# Mutating a nanobody against bacterial ribonuclease P protein component

Target, the protein component of bacterial ribonuclease P: MRKPREFHRVYAEGKRFEGRLMTVFIMPSATGFQRLGITASKKAIGNAVQRNRAKRLLRETFRLSKAKLNELETKFDWVLNARRNLLRVKLEQPLKEFRQIVERVKIFELKIKQGEENVKAEAK

Starting nanobody, numbered sequentially along its chain: QVQLVESGGGLVQVGGSLRLSCVVSGSTLRGLNTGWYRQAPGKRREMVADITFGITINYAGSVKGRFTISRDNAKKTSYLQMNNVKPEDTGVYYCRLRAGGDYWGQGTQVTVSS

Predicted starting complex, target first:
Amino acid sequence: MRKPREFHRVYAEGKRFEGRLMTVFIMPSATGFQRLGITASKKAIGNAVQRNRAKRLLRETFRLSKAKLNELETKFDWVLNARRNLLRVKLEQPLKEFRQIVERVKIFELKIKQGEENVKAEAK
Amino acid sequence: QVQLVESGGGLVQVGGSLRLSCVVSGSTLRGLNTGWYRQAPGKRREMVADITFGITINYAGSVKGRFTISRDNAKKTSYLQMNNVKPEDTGVYYCRLRAGGDYWGQGTQVTVSS
Repeated sequence: MRKPREFHRVYAEGKRFEGRLMTVFIMPSATGFQRLGITASKKAIGNAVQRNRAKRLLRETFRLSKAKLNELETKFDWVLNARRNLLRVKLEQPLKEFRQIVERVKIFELKIKQGEENVKAEAK
Repeated sequence: QVQLVESGGGLVQVGGSLRLSCVVSGSTLRGLNTGWYRQAPGKRREMVADITFGITINYAGSVKGRFTISRDNAKKTSYLQMNNVKPEDTGVYYCRLRAGGDYWGQGTQVTVSS
């Protein structure tokens, strides 16, 4: 279980990736691990039964995407926010969408590597 | 545990230069949000410069063109190069690392004298 402050920081300040079934927020992790947080709001999803199902789908999606996550060189803190359409689908669709989002994260990771020269300290 | 230690503060004459360093232990720097903040006596701590996601640089308007934030990921060190300093730059300078956690150094005093 993650500390509430850390979860909220990733949600508020993280890099955002939108999908039909979920919104994903990431920040590079200082802990050296891929870490997961999941949200399913009452307003967006509904009652406790519906929210628990949405959270289970996202947790399973993340767990089953281990091979895809291992393609990343950077460890991230992940917050997966359930969207209403998630309630209408079985696991195959959020799996596919999340893996597509991971590909977009890989592009962001490349931008981090390419941009390091612009922030690199100069010897003088 | 993540720790940040600032150094390089001190007395500097108006128009002079000073380089602050912040050594980070217990974490890498690649991709992380790093920044420098300052606080003058009786004032709120304000952002001076930051690097968001390790690539996007922002400066406070009052220091733009005079200060440069940079880092060396291999040495786990963030730098603030302060040029053409003014009396208004006097204060305690803090480095900050933001990830899921929020980490601050203890600060280093910079005093600009005429």

Every structure here is a prediction, and every verdict on binding is computed from those structures rather than measured.

1. What does F53Y/I55L do in the binder's CDR2? Result: The variant scores far below the starting design. Binder F53 lies against target G14, K15, P28 and F108, while I55 meets the target helix at K111, I112 and G115. After the mutations, the model finds no reliable placement for the binder. The added hydroxyl or leucine's different branching may spoil a close fit, but this step cannot separate them.

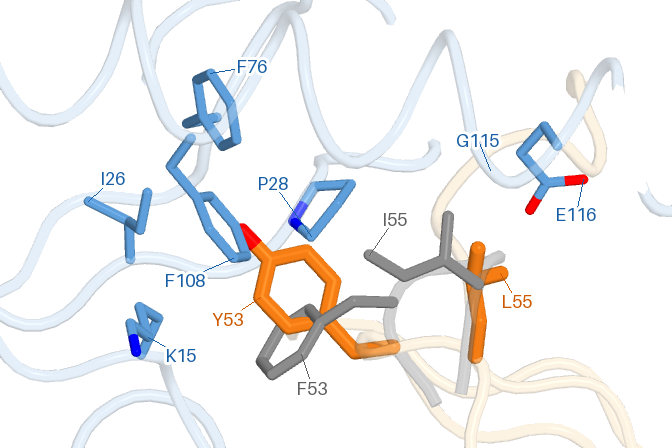
F53Y/I55L near target K15, P28, F108 and G115, with old side chains gray, new ones orange and target residues blue. Only one of the repeated predictions is pictured each time, with dashes for its possible hydrogen bonds; only those that persist from model to model count as bonds in the text.

2. How does I57Y/A99M fare? Result: It is much less likely to bind, by the model. In the parent sequence, I57 of CDR2 rests on target V119, and A99 of CDR3 grazes target R9, M27, P28 and A30. Both replacements are larger, so crowding is plausible, though the new complex is too uncertain to show it.

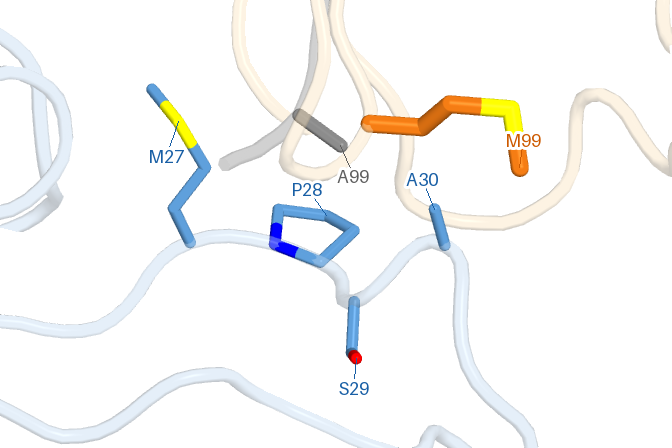
A99M beside target M27, P28, S29 and A30.

3. What happens with two tryptophans, S27W/A99W? Result: Predicted affinity is far lower. Binder S27, in CDR1, only brushes target A30, and A99 has similarly light contacts. No dependable binding arrangement remains, suggesting that light contact need not mean room for a large ring.

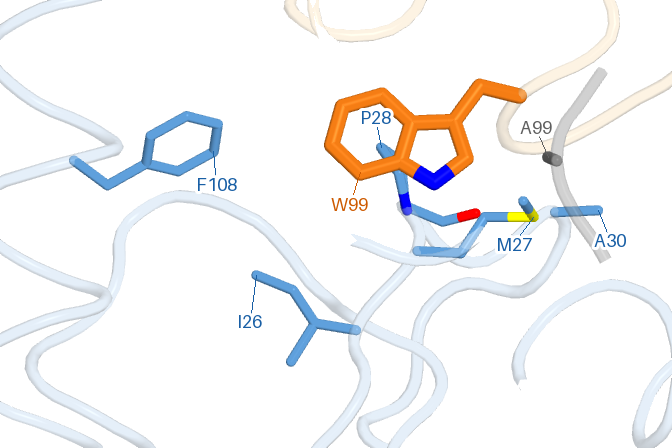
A99W with target I26, M27, P28, A30 and F108.

4. What is the effect of N33R/G101V? Result: The pair is computed to be unfavorable. In CDR1, N33 hardly reaches target M27, whereas R33 forms a salt bridge with target E13. V101 in CDR3 stays marginal to the interface. Despite gains at binder L32 and G54, target R9 loses its hydrogen bond to the binder's G100 backbone and its packing with D102, which may outweigh the new bridge.

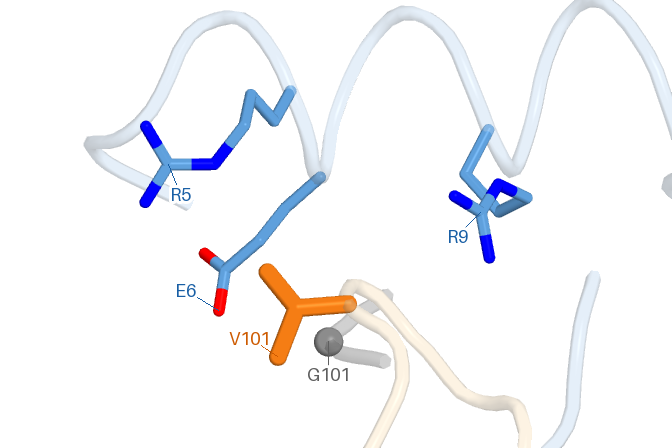
G101V near target R5, E6 and R9.

5. How do two serines, N33S/G100S, compare? Result: The variant scores above the parent sequence and replaces it. Binder S33 has no persistent target contact. In CDR3, S100 keeps glycine's backbone hydrogen bond to target R9, packs against E6 and adds hydrogen bonds to R35 and D77. A small hydroxyl plausibly suits this charged patch, although N33S may also contribute. Elsewhere, binder R30 gains a salt bridge with target E73, while binder R96 comes near the like-charged target R9.

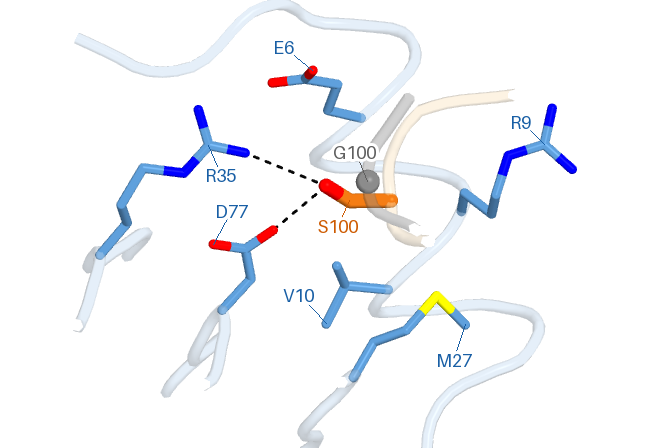
G100S among target E6, R9, R35 and D77.

6. What follows from R30F/L32I in CDR1? Result: Predicted affinity is higher, and both mutations join the parent sequence. Binder R30 has salt bridges with target E73 and E116; F30 instead lies against I112, K113 and E116, whose nonpolar carbons can support a ring. Binder I32 keeps leucine's contact with target A30 but not P28. The binder backbone at G31 and G54 also gains hydrogen bonds to target E116, so closer seating may repay the lost bridges.

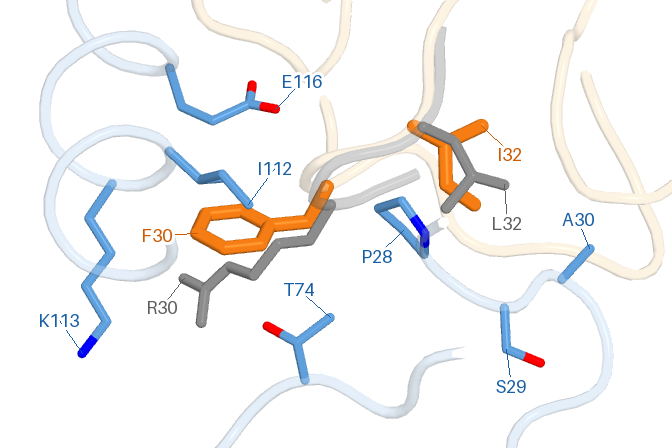
R30F/L32I with target P28, A30, I112, K113 and E116.

7. How does CDR3 respond to A99M/S100D? Result: The variant is far inferior by the score, with no trustworthy pose. Binder S100 hydrogen-bonds to target D77 and touches E6, so aspartate would face two acidic neighbours. Methionine again adds bulk where alanine skims target M27 and P28. Either could explain the drop.

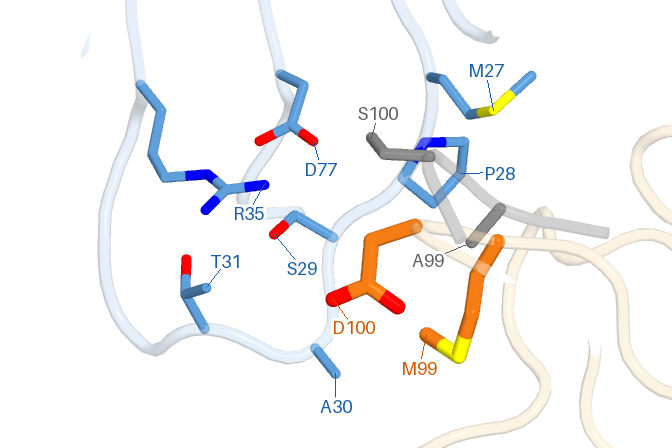
A99M/S100D near target M27, P28, R35 and D77.

8. What comes of I32L/F53D? Result: Binding is much less likely, by the model, and the new contacts cannot be read reliably. I32L restores the binder's original leucine beside target A30. F53D is the likelier cause, since it puts a charge where a ring covers the nonpolar target P28 and F108.

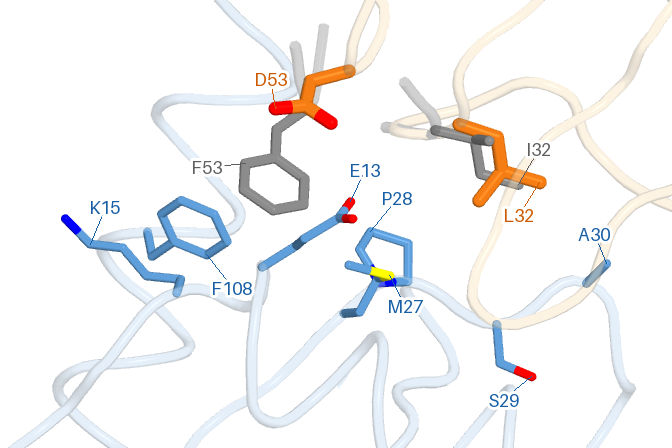
I32L/F53D with target K15, P28, A30 and F108.

9. Where does F53A/G101P rank? Result: It scores far below the parent sequence, and no convincing complex emerges. Alanine removes the binder ring that spans target G14, K15, P28 and F108. Proline replaces a flexible glycine near target E6 and R9 and may also distort CDR3.

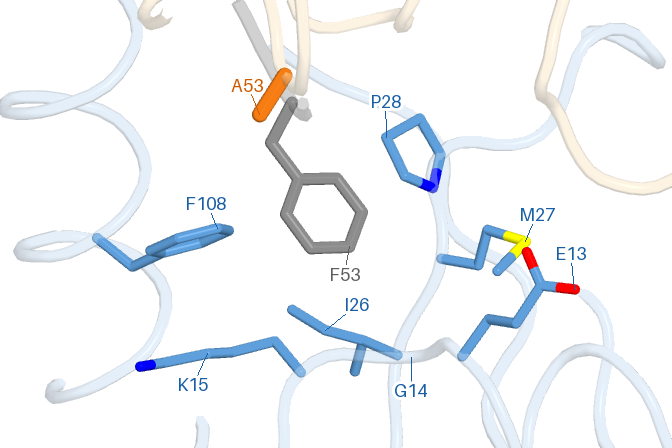
F53A facing target G14, K15, P28 and F108.

10. What does I51Q/D102P change? Result: It is computed to be strongly unfavorable. In CDR2, I51 packs against target V119, which the polar Q51 scarcely reaches. In CDR3, P102 still touches target R9 but cannot keep aspartate's salt bridge. The backbone hydrogen bonds from binder G31 and G54 to target E116 also disappear, so the cost may be spread over all three loops.

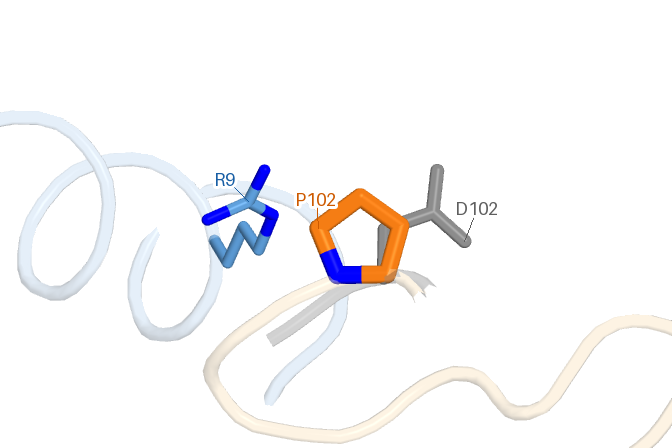
D102P beside target R9.

11. How does CDR1 take L29D/F30T? Result: Predicted affinity is much lower, and the binder's position becomes uncertain. Threonine offers less surface than F30 for target I112, K113 and E116. Binder L29 only grazes target E116, but a charge there might unsettle the loop itself.

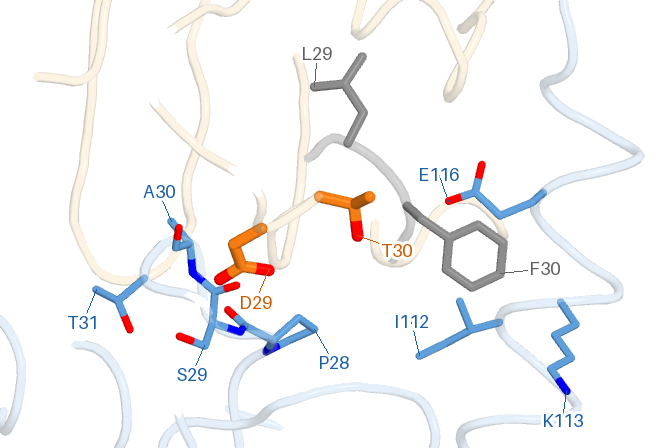
L29D/F30T laid onto the earlier design's pose, near target A30, I112, K113 and E116.

12. What happens with I32Y/G101E? Result: The score puts it far below the parent sequence. Where I32 touches target A30, Y32 packs against P28 and hydrogen-bonds to the S29 and A30 backbone. Binder E101 turns a marginal position into salt bridges with target K3 and R5, but sits near the acidic E6. Binder G54 and S100 lose their backbone hydrogen bonds to target E116 and R9, respectively. Those losses and the repulsion may exceed the gains.

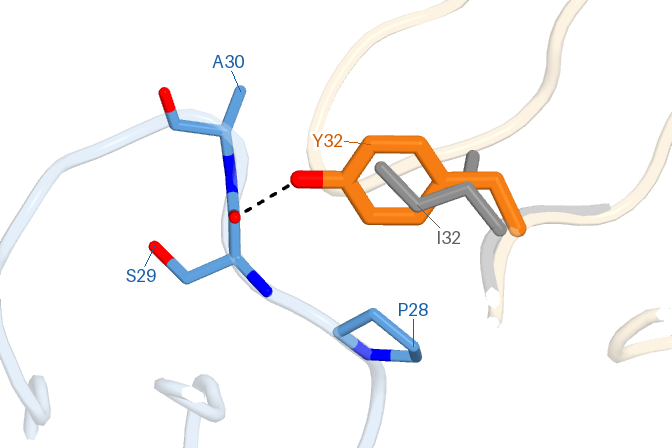
I32Y alongside target P28, S29 and A30.

13. How does F30Y/S100G compare? Result: It is inferior by the score. Binder Y30 retains contact with target I112 and E116 but loses K113. Binder G100 keeps the backbone bond to target R9, giving up serine's contacts with E6 and D77. Both losses may count.

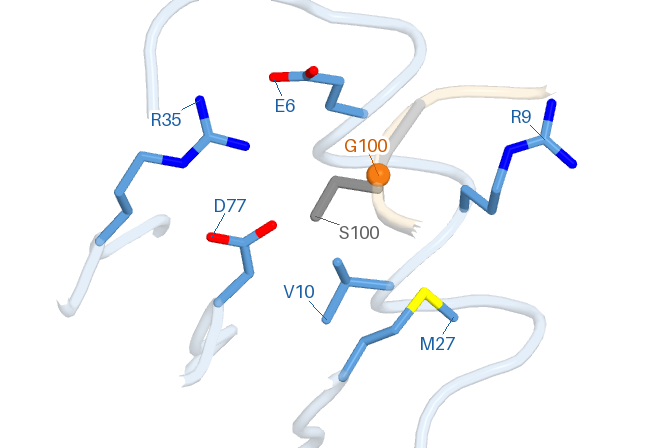
S100G among target E6, R9, R35 and D77.

14. What is the outcome of I55L/S100Y? Result: By the model, the variant is far less likely to bind. At binder position 55, contact shifts from target F108, K111 and I112 to G115, E116 and V119, and neighbouring binder G54 loses its backbone bond to target E116. Y100 packs against target E6 and R35 but lacks serine's hydrogen bond to D77. Because I55L allows a defined complex here, F53Y is the stronger suspect in step 1.

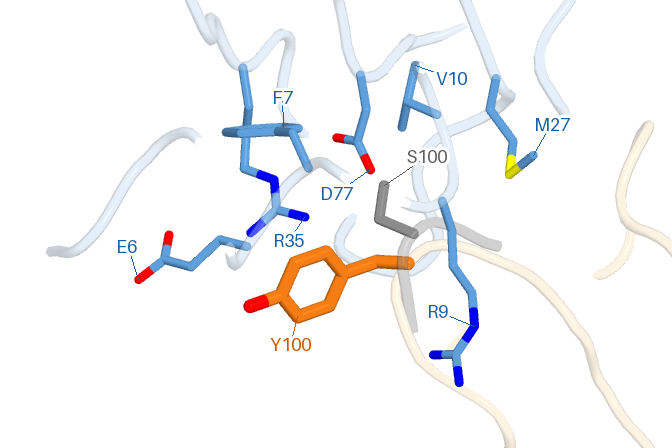
S100Y with target E6, R9, R35 and D77.

15. What does F30Y/A99K do? Result: The pair is computed to be highly unfavorable, leaving no settled binding mode. F30Y alters the ring against the target helix, but step 13 keeps a defined complex with it. That points toward A99K, which puts a long, positive side chain near target R9, M27 and P28.

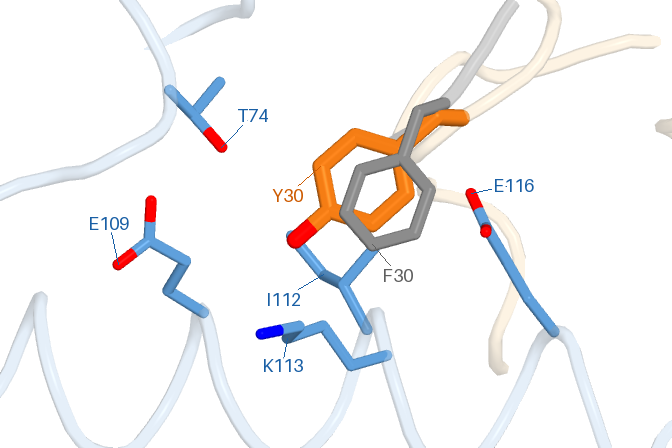
F30Y near target I112, K113 and E116.

16. How does T34N/I51V fare? Result: It is superior by the score and becomes the parent sequence. Neither threonine nor asparagine at CDR1 position 34 contacts the target steadily, and V51 rests on target V119 as isoleucine does. The contacts do not explain the gain.

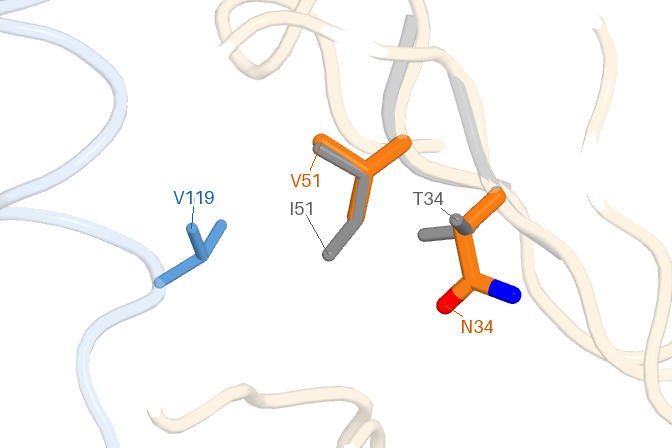
T34N/I51V with target V119.

17. What follows from S27T/G101I? Result: Predicted affinity is essentially unchanged, so the parent sequence stays. Binder T27 keeps serine's packing with target A30 and adds a hydrogen bond to its backbone. I101 packs against target E6, which glycine only brushes. Binder S100 gains a hydrogen bond to target E6 but loses its backbone bond to R9, and binder D102 stops packing against R9. The gains and losses may cancel.

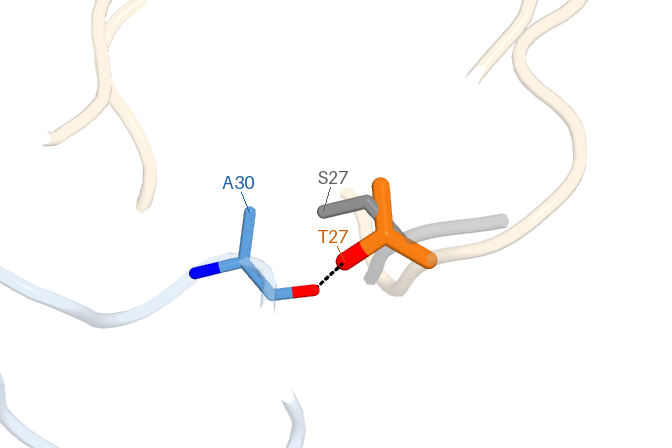
S27T beside target A30.

The best design comes from step 16, carries R30F/L32I/N33S/T34N/I51V/G100S, and scores far above the start with a confidently predicted interface: QVQLVESGGGLVQVGGSLRLSCVVSGSTLFGISNGWYRQAPGKRREMVADVTFGITINYAGSVKGRFTISRDNAKKTSYLQMNNVKPEDTGVYYCRLRASGDYWGQGTQVTVSS

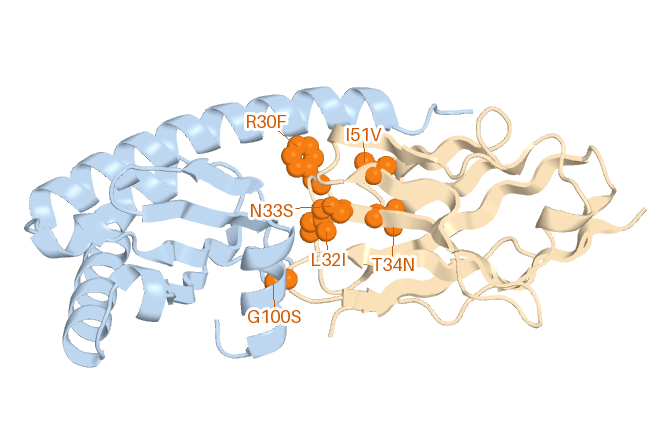
The whole final complex, with the target pale blue, the binder pale orange and side chains that differ from the start as orange spheres.

The predictions favor nonpolar binder side chains along the target helix from F108 to V119: phenylalanine at 30, valine at 51, and isoleucine at 55 and 57, with F53 bridging target F108 and P28. Backbone hydrogen bonds accompany this packing, from binder G31 and G54 to target E116 and from framework R71 to target V119 and A121. In CDR3, they favor R98 opposite target E13, D102 opposite target R9, a small alanine at 99, and serine at 100 for target R35 and D77.

Because the mutations come in pairs, preferences at single positions remain inferences. The predictions argue against replacing binder F53, enlarging A99, putting an acid or a large ring at 100, or adding salt bridges at the expense of backbone hydrogen bonds to target R9 and E116.